Minibinder substitutions against an SbtR-like transcriptional regulator

Our target was the SbtR-like C-terminal domain-containing protein, a transcriptional regulator from Actinomycetes.

Target sequence: MKDRGVRDVADAGDLRGLDDVAVGAAGARATAQQGDAWTALVDYLEETMRLQATNRGLRALMCPAGSDYSSVQACRAVVDPCLEQVVELAHRQGTLRPDITARDITYLQVALVGIMDATADAPDAYRRHLALFLDGARLHPAATPAS

Starting minibinder, 76 residues: SASNLSEEELELILRVLYIFAKYAAKKGDEKQTKELAKEAIKEKAGKDKKFVKKVEKLIDKGDLKEVVEILKDELN

Predicted complex (target, then binder):
């Protein structure tokens, strides 16, 4: 009651990172609508994970258990519907496994942050797991089995 | 005067519009960005249909940065 906590005190660099993630999500949705949702999804994930890998404060703010900061709420208000649309468009374009949802993509990001936190001596370690997930998530055109 | 949105909800809306203004400045595709912004406003402020219509008209007339400034002035 006498101390409302520090919900209004966020590092300026952390807030810029939130804006950059949200701007990236809007860009991914726009690219997906132009017909390349797979590239949009990959580019978004690579950039948002890179931002979180290089900014511990941003990583903490992006946690699903989340801050009450209005900037975090605004970021999610932009990101969530954009990511859902990118995933939906990737399904429609036939480039993403139909059983993979926007929720799976959110949980992937949580898992990759967990790798970042556990591997401070190897700051790029998360990239291998991102690549493995994306390889498994991509829906490829049917192979030519008779060849 | 007759807004159904709280001060916190209005601040959220302003922040969302600011993000889209920043995106428009970076990418330059303002038409598509305005449509994204309208969709987000409907989602976050849809309980106040009068407010949504007002913001949509402002988005149609001007750039998104200008819309943010107009709405900020009205909060004062």
């Amino acid at each position: 009651m006498k101390d409302r906590g520090v919900r209004d005190v966020a590092d300026a660099g952390d807030l810029r990172g939130l804006d950059d993630v949200a701007v990236g999500a809007a860009g991914a949705r726009a690219t997906a609508q132009q017909g390349d949702a797979w590239t949009a999804l990959v580019d978004y994930l690579e950039e948002t994970m890179r931002l979180q890998a290089t900014n511990r404060g941003l990583r903490a703010l992006m946690c699903p258990a989340g801050s009450d900061y209005s900037s975090v709420q605004a970021c999610r208000a932009v990101v969530d519907p954009c990511l859902e649309q990118v995933v939906e468009l990737a399904h429609r374009q036939g480039t993403l496994r139909p059983d993979i949802t926007a929720r799976d993509i959110t949980y992937l990001q949580v898992a990759l942050v967990g790798i970042m936190d556990a591997t401070a001596d190897a700051p790029d370690a998360y990239r291998r797991h991102l690549a493995l997930f994306l390889d498994g998530a991509r829906l490829h055109p049917a192979a030519t089995p008779a060849s | 005067s007759a807004s159904n949105l709280s001060e916190e909800e209005l601040e959220l809306i302003l922040r969302v519009l600011y993000i889209f203004a920043k995106y428009a400045a970076k990418k330059g595709d303002e038409k598509q960005t305005k449509e994204l912004a309208k969709e987000a406003i409907k989602e976050k402020a849809g309980k106040d249909k009068k407010f949504v219509k007002k913001v949509e008209k402002l988005i149609d007339k001007g750039d998104l940065k200008e819309v943010v400034e107009i709405l900020k002035d009205e909060l004062n």

Everything I say here about structure or binding comes from computational prediction; none of it was measured.

Trial 1 was F20N, in the binder's first helix. The effect of this substitution on predicted binding, judged against the starting design, was a reduction. The starting design had no reliably predicted placement on the target, and the variant had none either, so there were no contacts to compare. What we can say is that a large aromatic side chain gave way to a small polar one, which would probably weaken any nonpolar packing at that position. The starting design remained the reference.

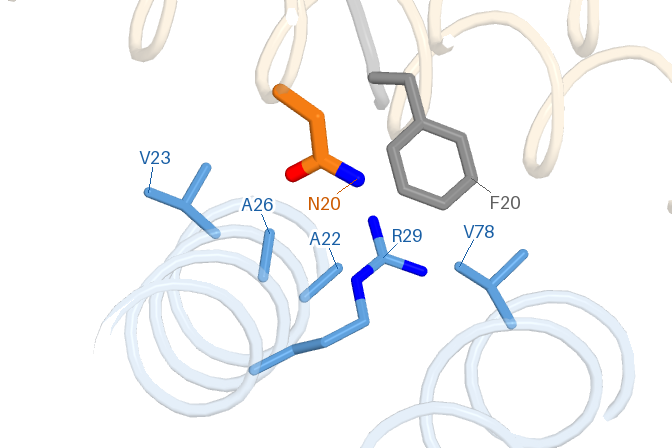
Close-up of F20N, with the old side chain in gray, the new one in orange and target residues Ala22, Val23, Ala26, Arg29 and Val78 in blue. Throughout, dashed lines are the polar contacts of just the one model drawn; the text goes by what most predictions agree on, which may be fewer bonds.

Trial 2 took the same reference and made Y23D, one helical turn further along helix 1. The outcome was a complex predicted to be destabilized. Again neither version was placed with any certainty, so the contacts offer no explanation. The chemistry suggests one: aspartate is smaller than tyrosine, carries a negative charge and has no aromatic ring to pack with. The reference kept its Tyr23.

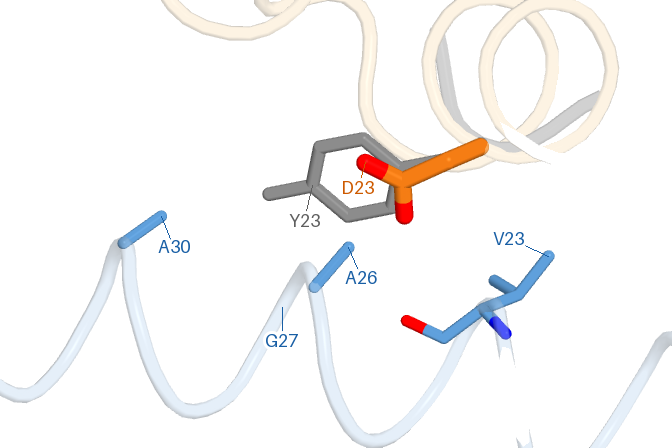
Close-up of Y23D, with target residues Val23, Ala26, Gly27 and Ala30 drawn.

Trial 3 moved to the binder's second helix with K44Y. The variant's predicted grip on the target was no tighter or looser than before. The new tyrosine did settle against the target's Ala77 in the model, where the old lysine had no dependable contact to report. One aromatic ring resting on one small alanine may simply be too little to shift the result. The substitution was not carried forward, and Lys44 stayed.

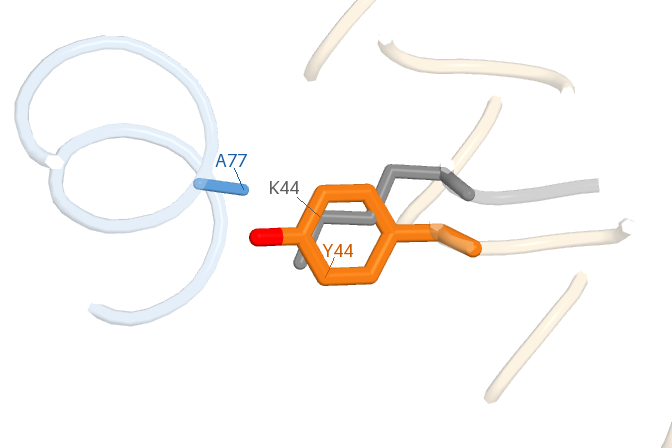
Close-up of K44Y, with target residue Ala77 drawn.

Trial 4 paired Y23I + Q32V, one substitution in each helix. We scored the variant, and the verdict was detrimental to predicted binding. Neither the old side chains nor the new ones had a trustworthy position against the target. Isoleucine is nonpolar but lacks tyrosine's ring and hydroxyl, which may have mattered at position 23. Because the two changes came together, we can't say which was responsible. Both were dropped.

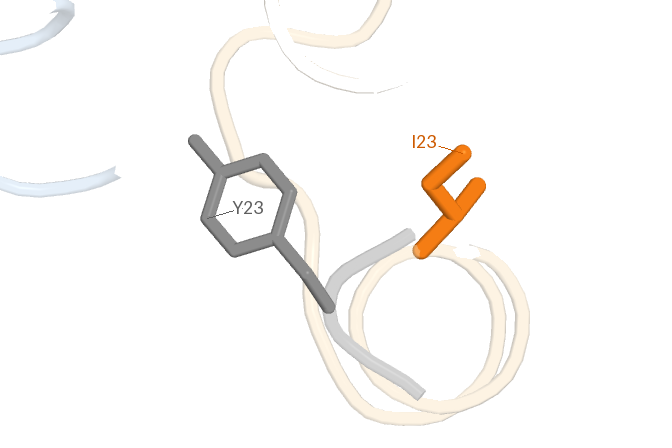
Close-up of Y23I, with the old binder laid onto the new pose; no target residue is close enough to be drawn.

Trial 5 was another pair, R15K + V16L, at neighboring positions in helix 1. The verdict was reduced binding, as predicted. On paper these are gentle changes: the first keeps the positive charge, and the second keeps a nonpolar side chain while making it larger. With no settled pose on either side of the comparison, the contacts don't tell us why the pair did worse, or which member mattered. The starting design was still the reference.

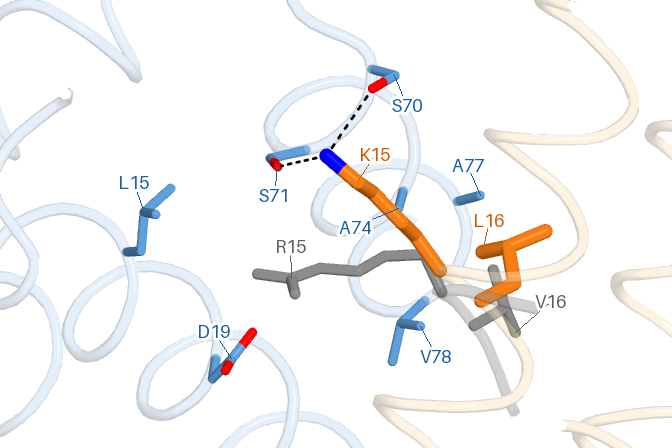
Close-up of R15K + V16L, with target residues Leu15, Asp19, Ser70, Ser71, Ala74, Ala77 and Val78 drawn.

Trial 6 was L12V, near the beginning of helix 1. For this variant, we'd expect binding to be far stronger than the reference's. The model now gave the binder a clear place on the target, with Val12 nestled against the target's Ser70, Gln73 and Ala74. The leucine it replaced had no such defined contact. Both residues are nonpolar, so a plausible reading is that the smaller side chain fits better beside these target residues. L12V was carried forward, and the variant became the new reference, this time with contacts we could read.

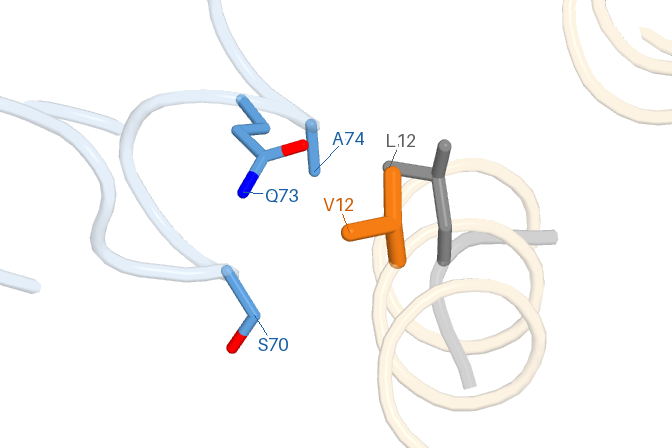
Close-up of L12V, with target residues Ser70, Gln73 and Ala74 drawn.

Trial 7 returned to position 44 with K44E. The effect on predicted binding, judged against the new reference, was a reduction. Lys44 had been resting against the target's Ala77, and Glu44 rested there too. The listed contact was therefore the same and doesn't account for the loss. The obvious difference is the reversal of charge, from positive to negative, which may suit the surroundings less well. Lys44 was retained.

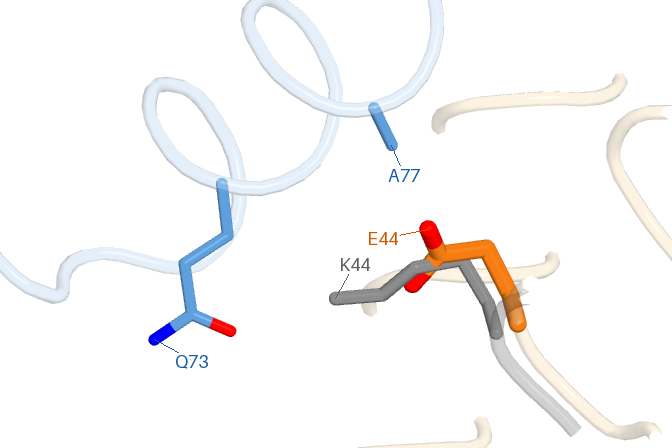
Close-up of K44E, with target residues Gln73 and Ala77 drawn.

Trial 8 was V12T, testing the position that had just changed. The outcome was a complex predicted to be destabilized. Thr12 gained a hydrogen bond to the target's Gln73 and still touched Gln73 and Ala74, but contact with the target's Ser70 was gone. The binder's Arg15 also lost both its hydrogen bond to Ser70 and its packing there. So one polar contact was gained while others disappeared nearby, and that exchange probably explains the poorer result. Val12 stayed in the reference.

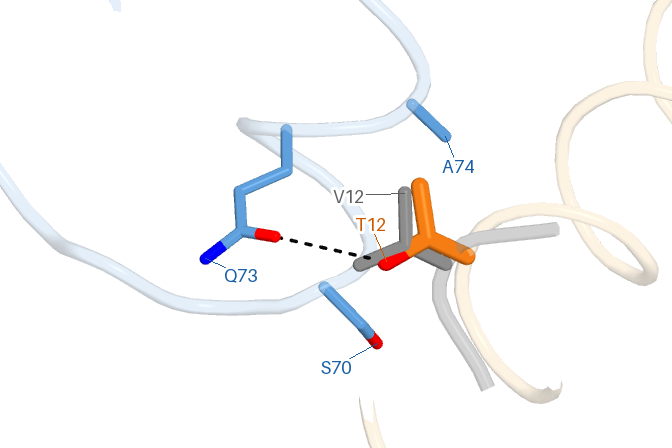
Close-up of V12T, with target residues Ser70, Gln73 and Ala74 drawn.

Trial 9 combined Y23S + K26F, both in helix 1. The variant's predicted grip on the target was much looser than before. In the reference, the binder's Tyr23 lay against the target's Val23, Ala26 and Gly27, while the binder's Lys26 only grazed that same Val23. With both substitutions in place, the model no longer held a dependable pose. Swapping a large aromatic for a tiny polar serine would be expected to remove much of that packing, but the K26F change came with it, so the blame can't be assigned cleanly. Neither was kept.

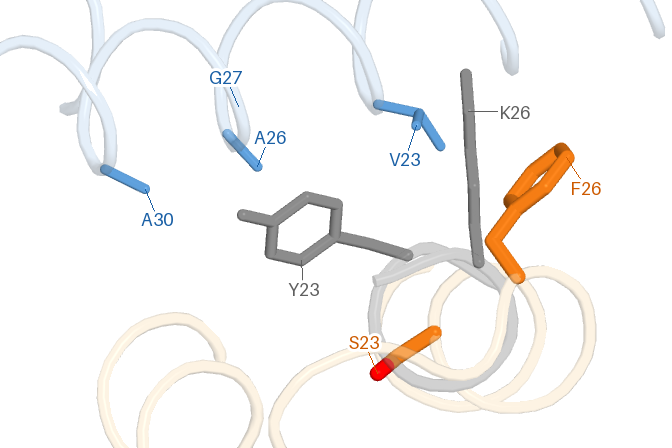
Close-up of Y23S + K26F, with the variant laid onto the earlier design's pose and target residues Val23, Ala26, Gly27 and Ala30 drawn.

Trial 10 was E39D in helix 2. We scored the variant, and the verdict was detrimental to predicted binding. Glu39 had formed a salt bridge with the target's Arg29, and Asp39 formed one as well. The recorded contact survived, so it can't explain the decline by itself. Aspartate has the same charge on a shorter side chain, and perhaps that shorter reach suits this pairing less well. The reference kept Glu39.

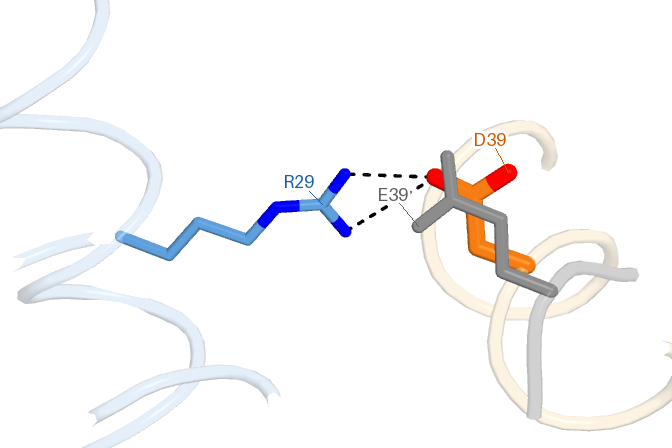
Close-up of E39D, with target residue Arg29 drawn.

Trial 11 joined E11D + E39L, one substitution in each helix. The verdict was greatly reduced binding, again as a prediction. Before the change, the binder's Glu11 made a hydrogen bond to the target's Ser70 and packed against it, and the binder's Glu39 held its salt bridge with the target's Arg29. Afterwards there was no firmly predicted pose. Leucine has no charge to offer an arginine, so losing that salt bridge is a likely contributor, though the pair doesn't let us separate it from the shorter acid at position 11. Both glutamates remained.

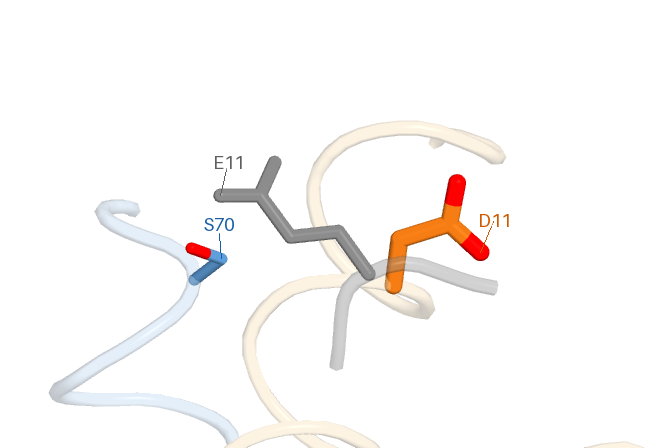
Close-up of E11D, with the variant laid onto the earlier design's pose and target residue Ser70 drawn.

Trial 12 was K22R in helix 1. For this variant, we'd expect binding to be weaker than the reference's. Lys22 had made a salt bridge with the target's Asp19 and packed against the target's Val23. Arg22 bridged both Asp19 and Asp20, which sounds like a gain. However, the packing on Val23 went, and so did the separate salt bridge between the binder's Glu39 and the target's Arg29. Those losses may have outweighed the extra charge pairing. Lys22 was left in place.

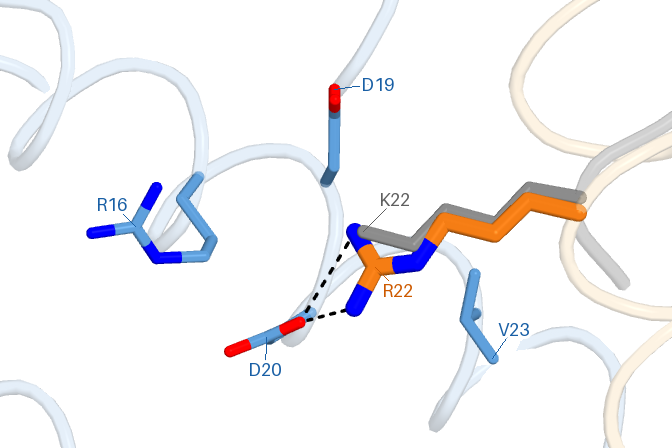
Close-up of K22R, with target residues Arg16, Asp19, Asp20 and Val23 drawn.

Trial 13 came back to position 44 with K44V. Judged against the reference, its effect on predicted binding was a reduction. Lys44 had packed against the target's Ala77, whereas Val44 made only marginal contact with it. Valine is shorter and uncharged, so reduced reach is a reasonable inference for the weaker contact. The lysine stayed once more.

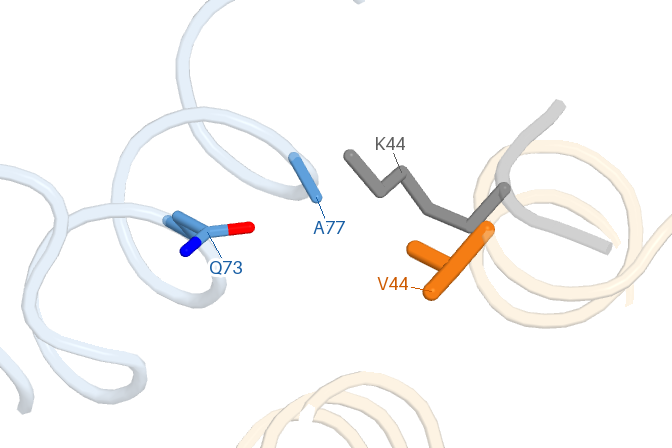
Close-up of K44V, with target residues Gln73 and Ala77 drawn.

Trial 14 was L14V + T33A, with one substitution in each helix. The outcome was a complex predicted to be stabilized. Neither position had a lasting contact with the target before the change, and neither had one after it. The contacts therefore don't explain the improvement, and because the two arrived together, we can't credit either one. Both were carried forward alongside Val12, and this variant became the reference.

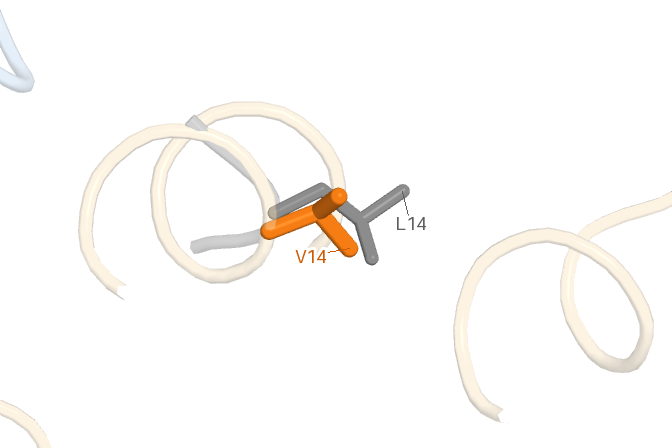
Close-up of L14V; no target residue is close enough to be drawn.

Trial 15 was Y18W + L36V, again spanning both helices. The variant's predicted grip on the target was looser than before. Position 18 changed little by its contacts: the old tyrosine and the new tryptophan each just brushed the target's Asp19. At position 36, leucine had packed against the target's Ala26 and Arg29, while valine kept only Arg29. The smaller side chain probably covers less of the target, although the tryptophan's share remains unknown. Neither was adopted.

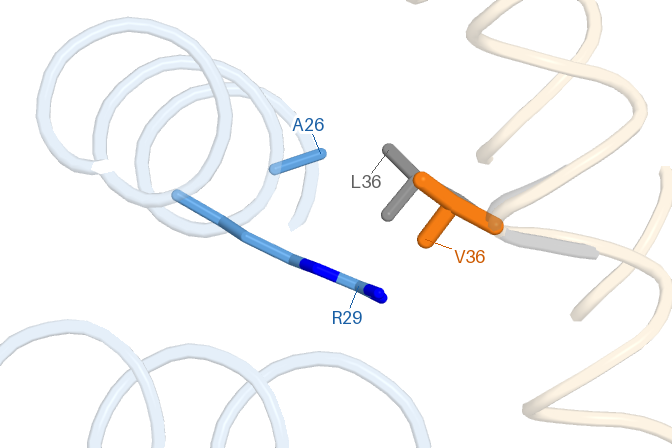
Close-up of L36V, with target residues Ala26 and Arg29 drawn.

Trial 16 was F20K, at the position where we began. We scored the variant, and the verdict was strongly detrimental to predicted binding. Phe20 had packed against the target's Ala26 and Val78, and with lysine there the model lost its dependable pose. Putting a charged side chain where an aromatic one had met two nonpolar residues is the likely reason. Phe20 stayed.

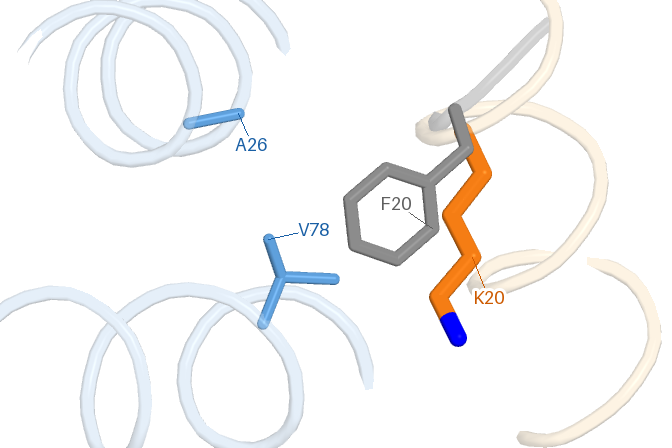
Close-up of F20K, with target residues Ala26 and Val78 drawn.

That left the variant from trial 14 as the overall best. It carries L12V + L14V + T33A, and its predicted binding ranked far better than the starting design's.

Final design: SASNLSEEELEVIVRVLYIFAKYAAKKGDEKQAKELAKEAIKEKAGKDKKFVKKVEKLIDKGDLKEVVEILKDELN

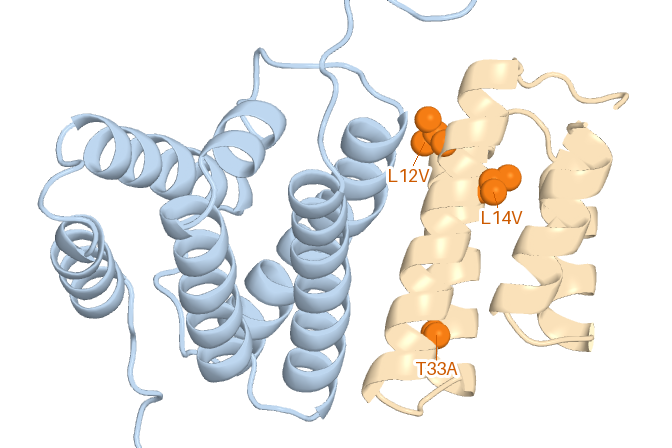
The whole final complex, with the target in pale blue, the binder in pale orange and the side chains that differ from the start shown as orange spheres.

So what does this target seem to want from a binder? The predictions favor a first helix that presents a largely nonpolar face. Val12, Val16, Ile19, Phe20 and Tyr23 meet target residues that include Ala22, Ala26, Ala74 and Val78. At position 12, a compact nonpolar side chain was favored: valine ranked above both leucine and threonine. At position 20, keep the aromatic, since asparagine and lysine both did worse. Tyrosine is the safest choice at position 23, where aspartate ranked lower alone, and isoleucine and serine did so only in pairs. Ile19 was never varied, and Val16 only alongside Arg15, so their roles rest mainly on contacts.

Around that face, the predictions favor matched charges. Lys22 pairs with the target's Asp19, and arginine was no improvement. Glu39 pairs with the target's Arg29; aspartate ranked lower, and leucine fared badly in a pair. Glu11 and Arg15 both reach the target's Ser70, but they were varied only in pairs, so hold those two more loosely. In helix 2, Leu36 appears to add useful nonpolar cover, with the same caution. At position 44, lysine is a sound default: glutamate and valine ranked lower, while tyrosine was neutral in the starting design.

What to avoid, then, is polar or charged substitution at position 20, loss of the ring at 23, and giving up the acid at 39. And keep L14V + T33A together until someone separates them, because the predicted gain belongs to the pair and its cause is still open.